# Interface mutations in a minibinder against an AlpA family phage regulatory protein

Target, an AlpA family phage regulatory protein: MIEKYYRVKDLVNYPERPAKDYVDRSGRRRRLSHKPASTGLLNIAESTFWKMIRRGDFPEPTYLTASMPTWKESQIKQWLEQKGKQVA

Starting minibinder: GPDDPDGPVVTLVEDPDGNRKYVVNFKNAEGELFHIVMTPGEDGIVPRPVSLAEARALEARPIAPPLYLPSDFTLSDIAEIIAAEIADQ

Nothing here has been measured at the bench; all structures and effects on binding are computed predictions.

## Around the target's Lys20 to Leu32 segment

Trial 1 makes L67Q in a binder loop, and predicted binding is essentially unchanged. Leu67 rests against target Asp24 and Arg25, whereas glutamine hydrogen-bonds to Arg25 and the Val23 backbone, apparently an even trade. The starting design remains the template, the best design so far and the basis for the next mutation.

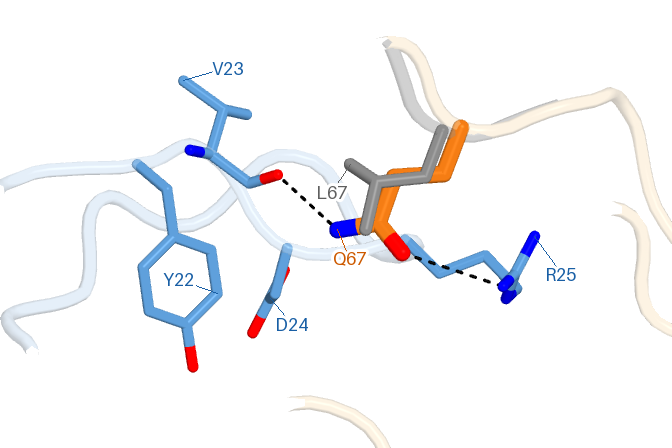
L67Q beside target Tyr22, Val23, Asp24 and Arg25, with the old side chain gray, the new one orange and target residues blue. These views use one predicted model apiece and draw its polar contacts as dashes; the description keeps to bonds found in a majority of the models.

Trial 2, T11A in the binder's first strand, leaves the modelled interface about level. Thr11 only grazes target Arg25, and alanine makes no lasting contact, so there seems little to lose. The template keeps threonine.

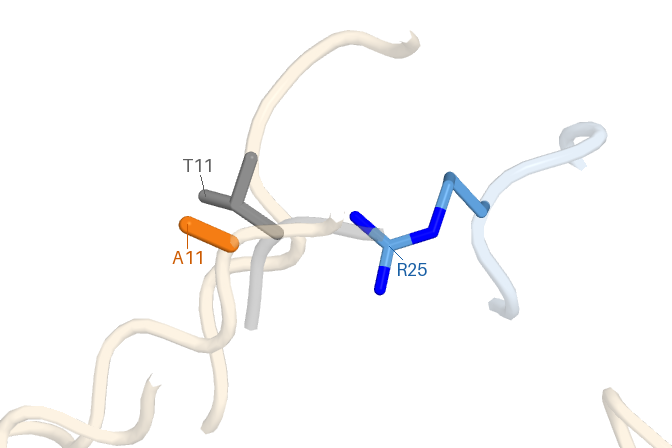
T11A with target Arg25.

In trial 3, E85K in the binder's second helix weakens predicted binding. Glu85 lies against target Arg25 and forms a salt bridge with it. The lysine variant cannot be placed reliably on the target, so its contacts are unknown, but repulsion between positive charges is a likely cause. Glu85 stays.

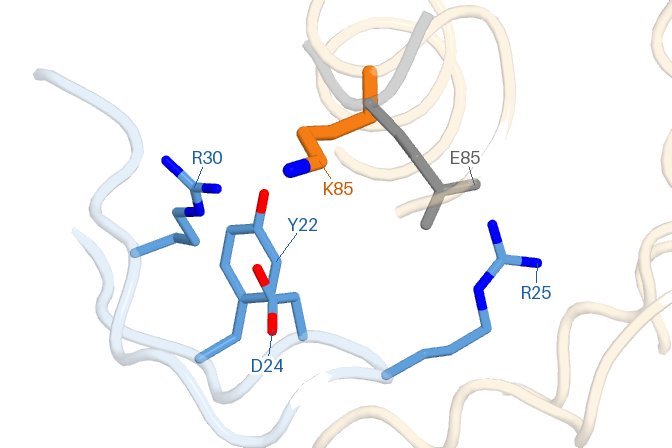
E85K with target Tyr22, Asp24, Arg25 and Arg30.

Trial 4 introduces the loop mutation D72E, with no appreciable effect on predicted binding. Either residue hydrogen-bonds to target Lys20 through its backbone, which may make side-chain length unimportant. New contacts appear elsewhere, with target Trp50, Lys51 and Arg54, but bring no net gain, and the template is unchanged.

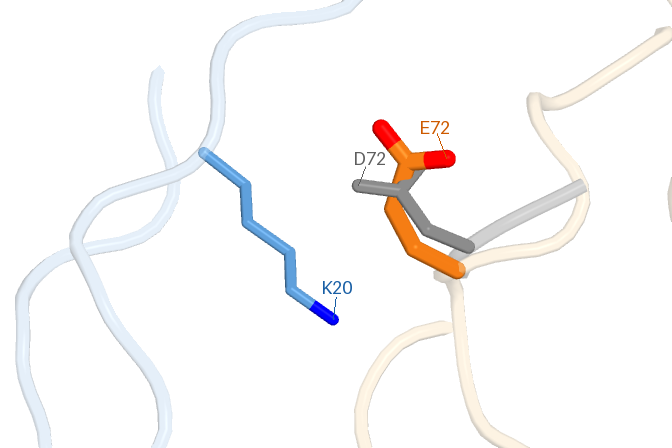
D72E beside target Lys20.

With D88E in the second helix, trial 5, the modelled interface holds steady. Asp88 forms a salt bridge with target Arg30, and the longer glutamate reaches Arg28 as well. The added pairing yields no evident benefit and is not carried forward.

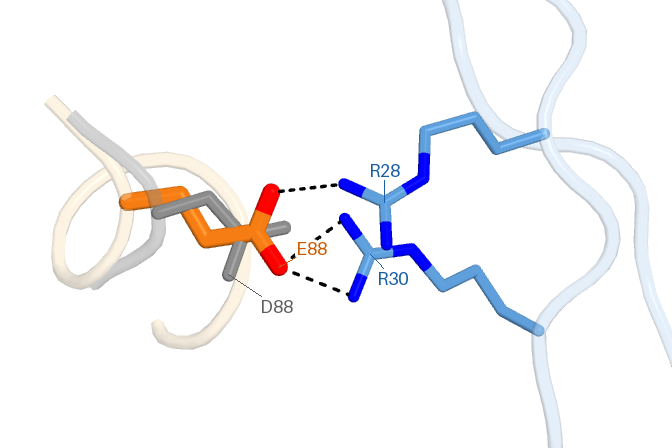
D88E with target Arg28 and Arg30.

Trial 6 places I81E in the same helix, and predicted binding is far weaker. Ile81 nestles against target Tyr22 and Leu32, while the glutamate variant has no dependable bound arrangement. A charge probably pays heavily for shedding water against this hydrophobic patch, and isoleucine is retained.

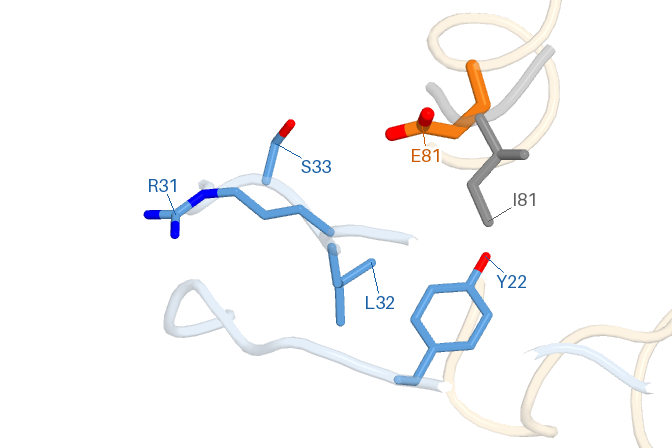
I81E with target Tyr22, Arg31, Leu32 and Ser33.

## The target's Trp50 helix and Arg17/Lys35 patch

Trial 7 makes P47Q in the binder's fourth strand, and the modelled interface improves greatly. Pro47 has no persistent target contact, but glutamine lies against target Trp50. Elsewhere, binder Glu32 gains a salt bridge to target Lys51, the binder's Leu33 backbone hydrogen-bonds to target Arg54, and binder Phe34 meets Trp50. Replacing proline may both add reach and relax the strand, letting the sheet settle against the target helix. This variant becomes the template.

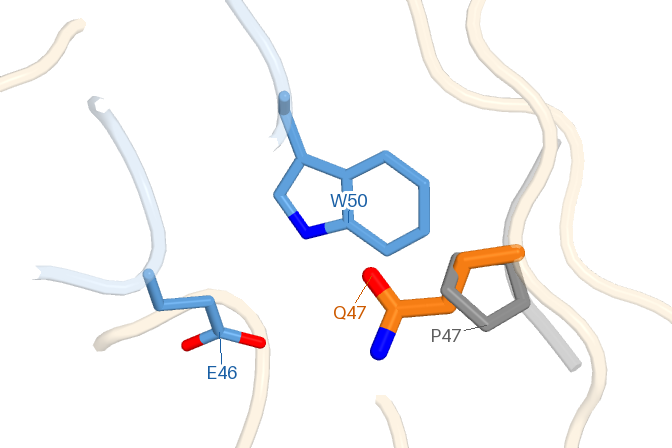
P47Q with target Glu46 and Trp50.

In trial 8, E80L in the second helix makes predicted binding much weaker. Glu80 forms salt bridges with target Arg17 and Lys35 while leaning on Leu32. Leucine cannot pair with these charges and only brushes Arg17 and Leu32. Binder Val46, Gln47 and Pro49 also lose their respective contacts with target Pro69, Trp50 and Ile53, suggesting a wider shift. The mutation is dropped.

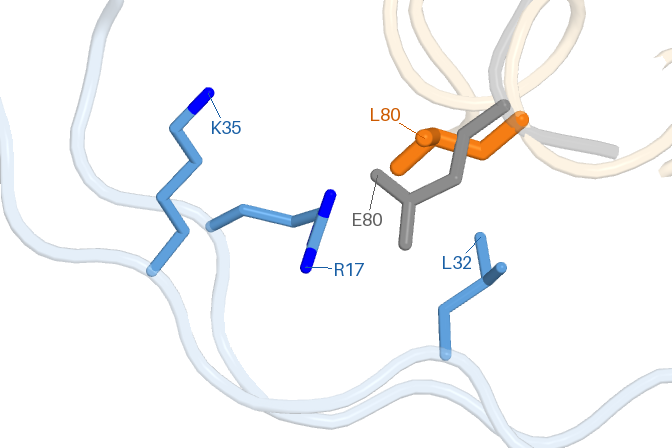
E80L with target Arg17, Leu32 and Lys35.

Trial 9 tests P49F in the fourth strand, and the modelled interface deteriorates sharply. Pro49 fits against target Trp50 and Ile53, yet the larger phenylalanine holds no stable contact. Binder Leu33, Phe34 and Val46 lose interactions with target Arg54, Trp50 and Pro69, respectively. The site seems to suit a compact ring, and proline stays.

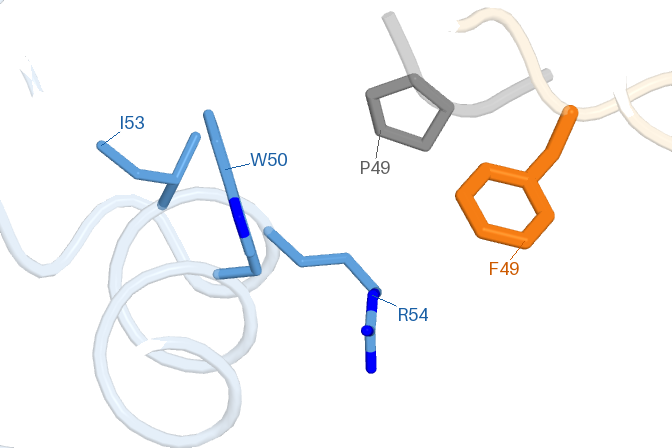
P49F with target Trp50, Ile53 and Arg54.

Trial 10, E80D, gives far weaker predicted binding. Aspartate preserves the salt bridges to target Arg17 and Lys35 but gives up the Leu32 contact. Binder Pro49 also parts from target Ile53, although some packing is gained elsewhere. Taken with E80L, this suggests that the position needs both the charge and the length of glutamate, which the template keeps.

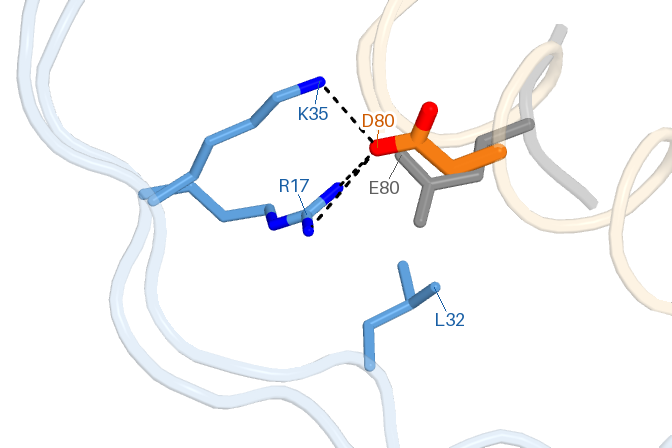
E80D with target Arg17, Leu32 and Lys35.

With F34L in the binder's third strand, trial 11, predicted binding is stronger. Phe34 contacts target Trp50, Lys51 and Arg54, whereas leucine sits against Ser47. Binder Ile36 now reaches Trp50, binder Glu32 presses against Lys51, and the backbone of binder Glu42 hydrogen-bonds to target Ser67. The smaller side chain plausibly lets its neighbors fit more closely. F34L joins P47Q in the template.

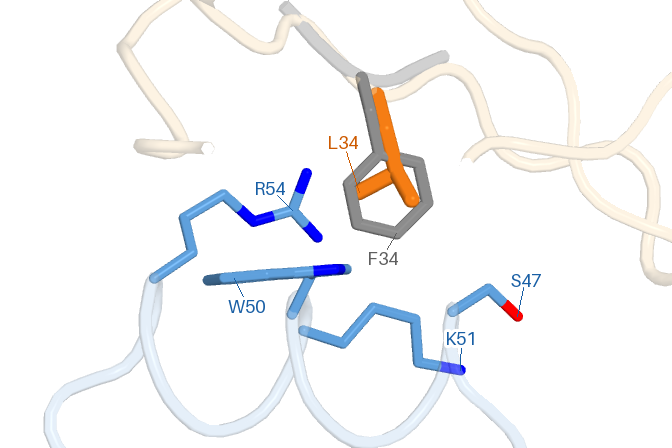
F34L with target Ser47, Trp50, Lys51 and Arg54.

## The target's Tyr22 strand and Ser47/Lys51 face

Trial 12 introduces L69K in a binder loop, and the modelled interface deteriorates severely. Leu69 lies against target Tyr22, and lysine exchanges that contact for a hydrogen bond to the Val23 backbone. Binder Leu12 gains contact with target Arg25, but binder Val10 loses its backbone bond there and binder Glu32 disengages from target Lys51. Nonpolar contact with the tyrosine appears worth more than the new bond, and leucine remains.

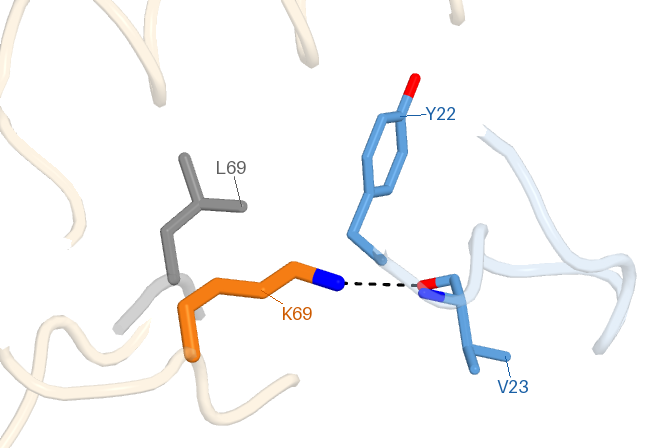
L69K with target Tyr22 and Val23.

In trial 13, F26Y in the binder's second strand leaves predicted binding much the same. Either ring merely skims target Ser47, so the hydroxyl seems to add little. Binder Leu34 picks up contact with target Lys51, but the template stands.

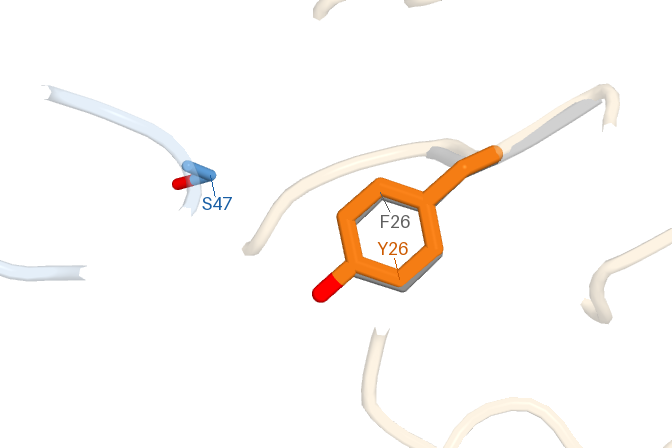
F26Y beside target Ser47.

Trial 14 makes V10N in the first strand, and the modelled interface neither improves nor deteriorates. The backbone hydrogen bond to target Arg25 persists, and asparagine adds a side-chain bond to the same residue. That bond may only repay the cost of displacing water. Valine is kept.

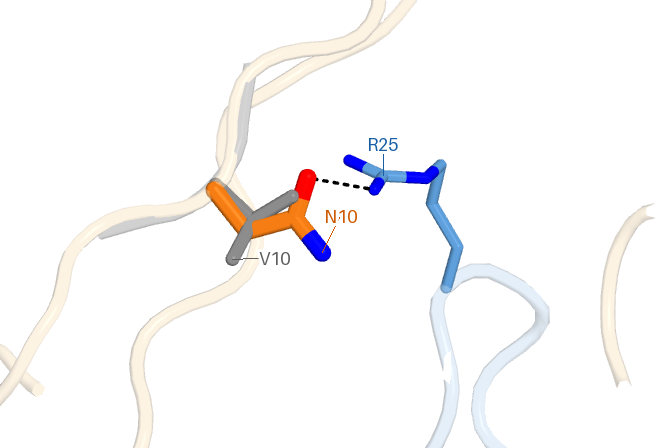
V10N beside target Arg25.

D77I in the second helix, trial 15, weakens predicted binding. Asp77 forms salt bridges with target Arg17 and Lys20 and touches Leu32, while isoleucine lies against the basic residues without balancing their charge. Binder Asp72 swaps its backbone bond to Lys20 for a salt bridge, and binder Phe73 loses contact with Leu32. This positive patch appears to favor an acid, and Asp77 stays.

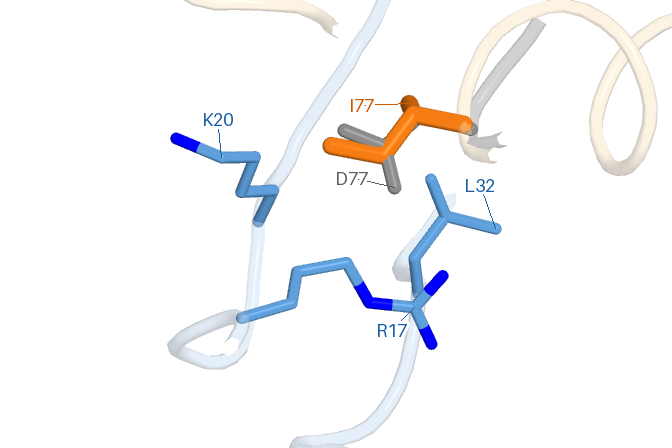
D77I with target Arg17, Lys20 and Leu32.

Trial 16 tests the loop mutation P62A, and predicted binding hardly moves. Neither residue engages the target consistently, and the loss of the bond between binder Glu42 and target Ser67 carries no evident cost. The mutation is not adopted.

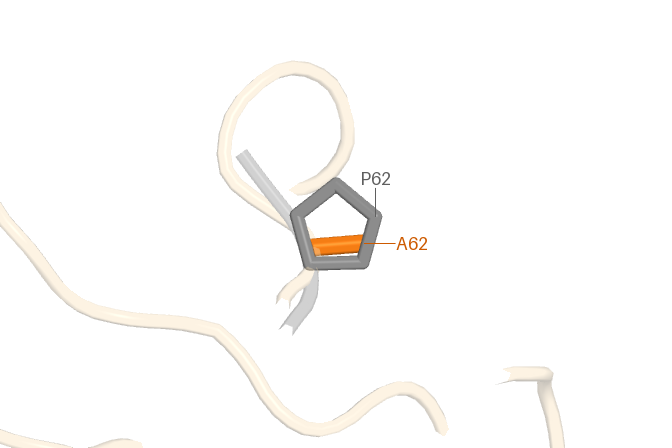
P62A, with no target residue near enough to be drawn.

In trial 17, N28W in the second strand causes the modelled interface to deteriorate. Asn28 makes only glancing contact with target Ser47 and Lys51. Tryptophan leans on Lys51, and binder Leu75 reaches target Trp50, but binder Glu32, Glu42 and Asp43 lose contacts with target Lys51, Ser67 and Met68, respectively. The bulky ring may displace more useful interactions than it supplies, and it is set aside.

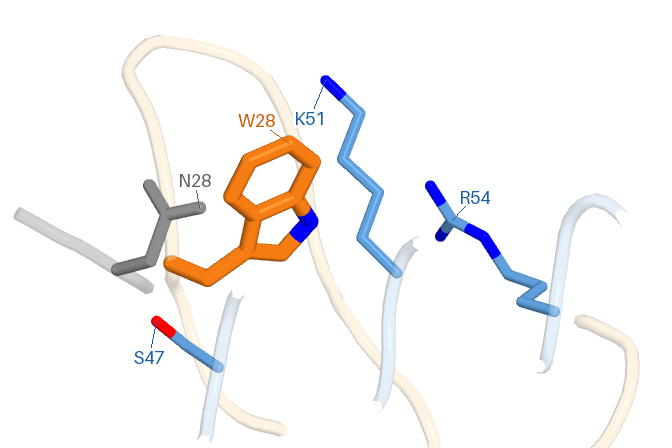
N28W with target Ser47, Lys51 and Arg54.

Trial 18 puts N28D at the same position, and predicted binding is stronger. Aspartate is about the size of asparagine but forms a salt bridge with target Lys51. Binder Leu34 replaces binder Glu32 in packing against that lysine, and Glu32 gains a salt bridge to target Arg54. Complementary charge without added bulk would explain the contrast with tryptophan. N28D enters the template.

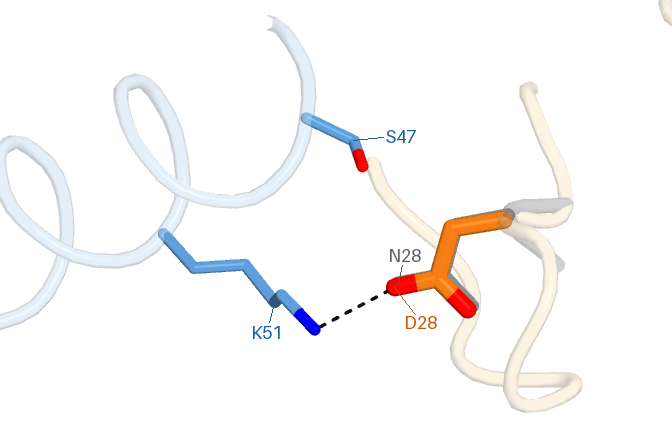
N28D with target Ser47 and Lys51.

Trial 19, the loop mutation L67F, leaves the modelled interface on a par with the template. Phenylalanine keeps leucine's contacts with target Asp24 and Arg25 and adds Val23, while binder Leu69 slips off target Tyr22. The gain and loss may cancel, and the mutation is not retained.

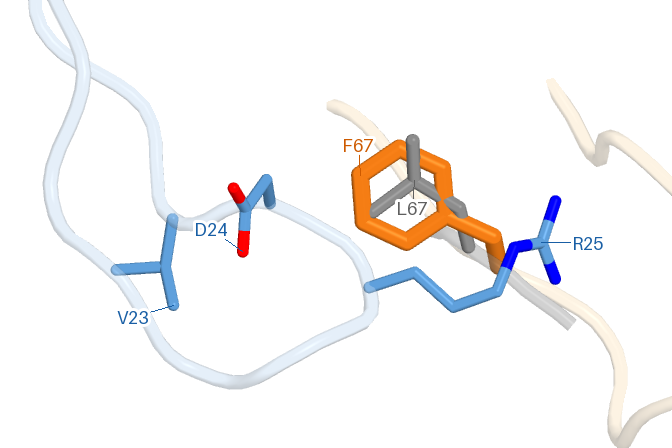
L67F with target Val23, Asp24 and Arg25.

## The interface as a whole

The best design carries F34L, P47Q and N28D. Its complex is modelled with confidence, and its predicted binding is far stronger than that of the starting design.

Final sequence: GPDDPDGPVVTLVEDPDGNRKYVVNFKDAEGELLHIVMTPGEDGIVQRPVSLAEARALEARPIAPPLYLPSDFTLSDIAEIIAAEIADQ

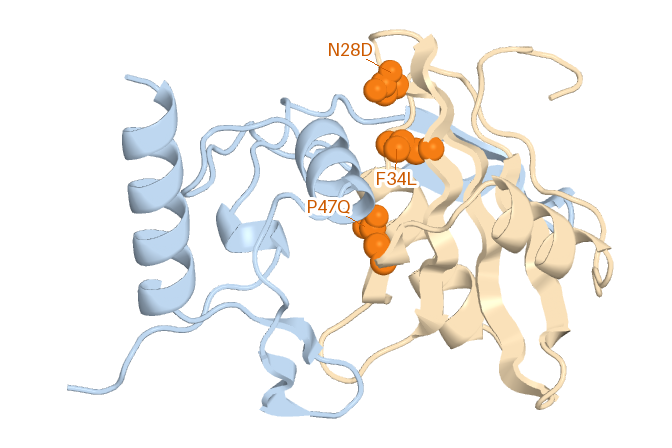
The whole final complex, with the target pale blue, the binder pale orange and side chains that differ from the start as orange spheres.

The predictions favor acidic side chains opposite the target's basic ones. Binder Asp77 and Glu80 serve the patch formed by target Arg17, Lys20 and Lys35, and position 80 appears to need glutamate's full length. Binder Glu85 pairs with target Arg25, and binder Asp28 joins Glu30 and Glu32 around target Lys51. Amid these charges, target Tyr22 and Leu32 call for nonpolar partners, supplied by binder Leu69, Ile81 and the untested Phe73.

Along the target's Trp50 helix, the models prefer close fit to bulk, with glutamine at binder position 47, proline at 49 and leucine at 34. Binder positions 10, 11, 26, 62, 67, 72 and 88 tolerate the mutations tried without clear benefit. The predictions argue against large aromatic rings at binder positions 28 and 49, charges at 69 and 81, and removing or reversing the negative charges at 77, 80 and 85.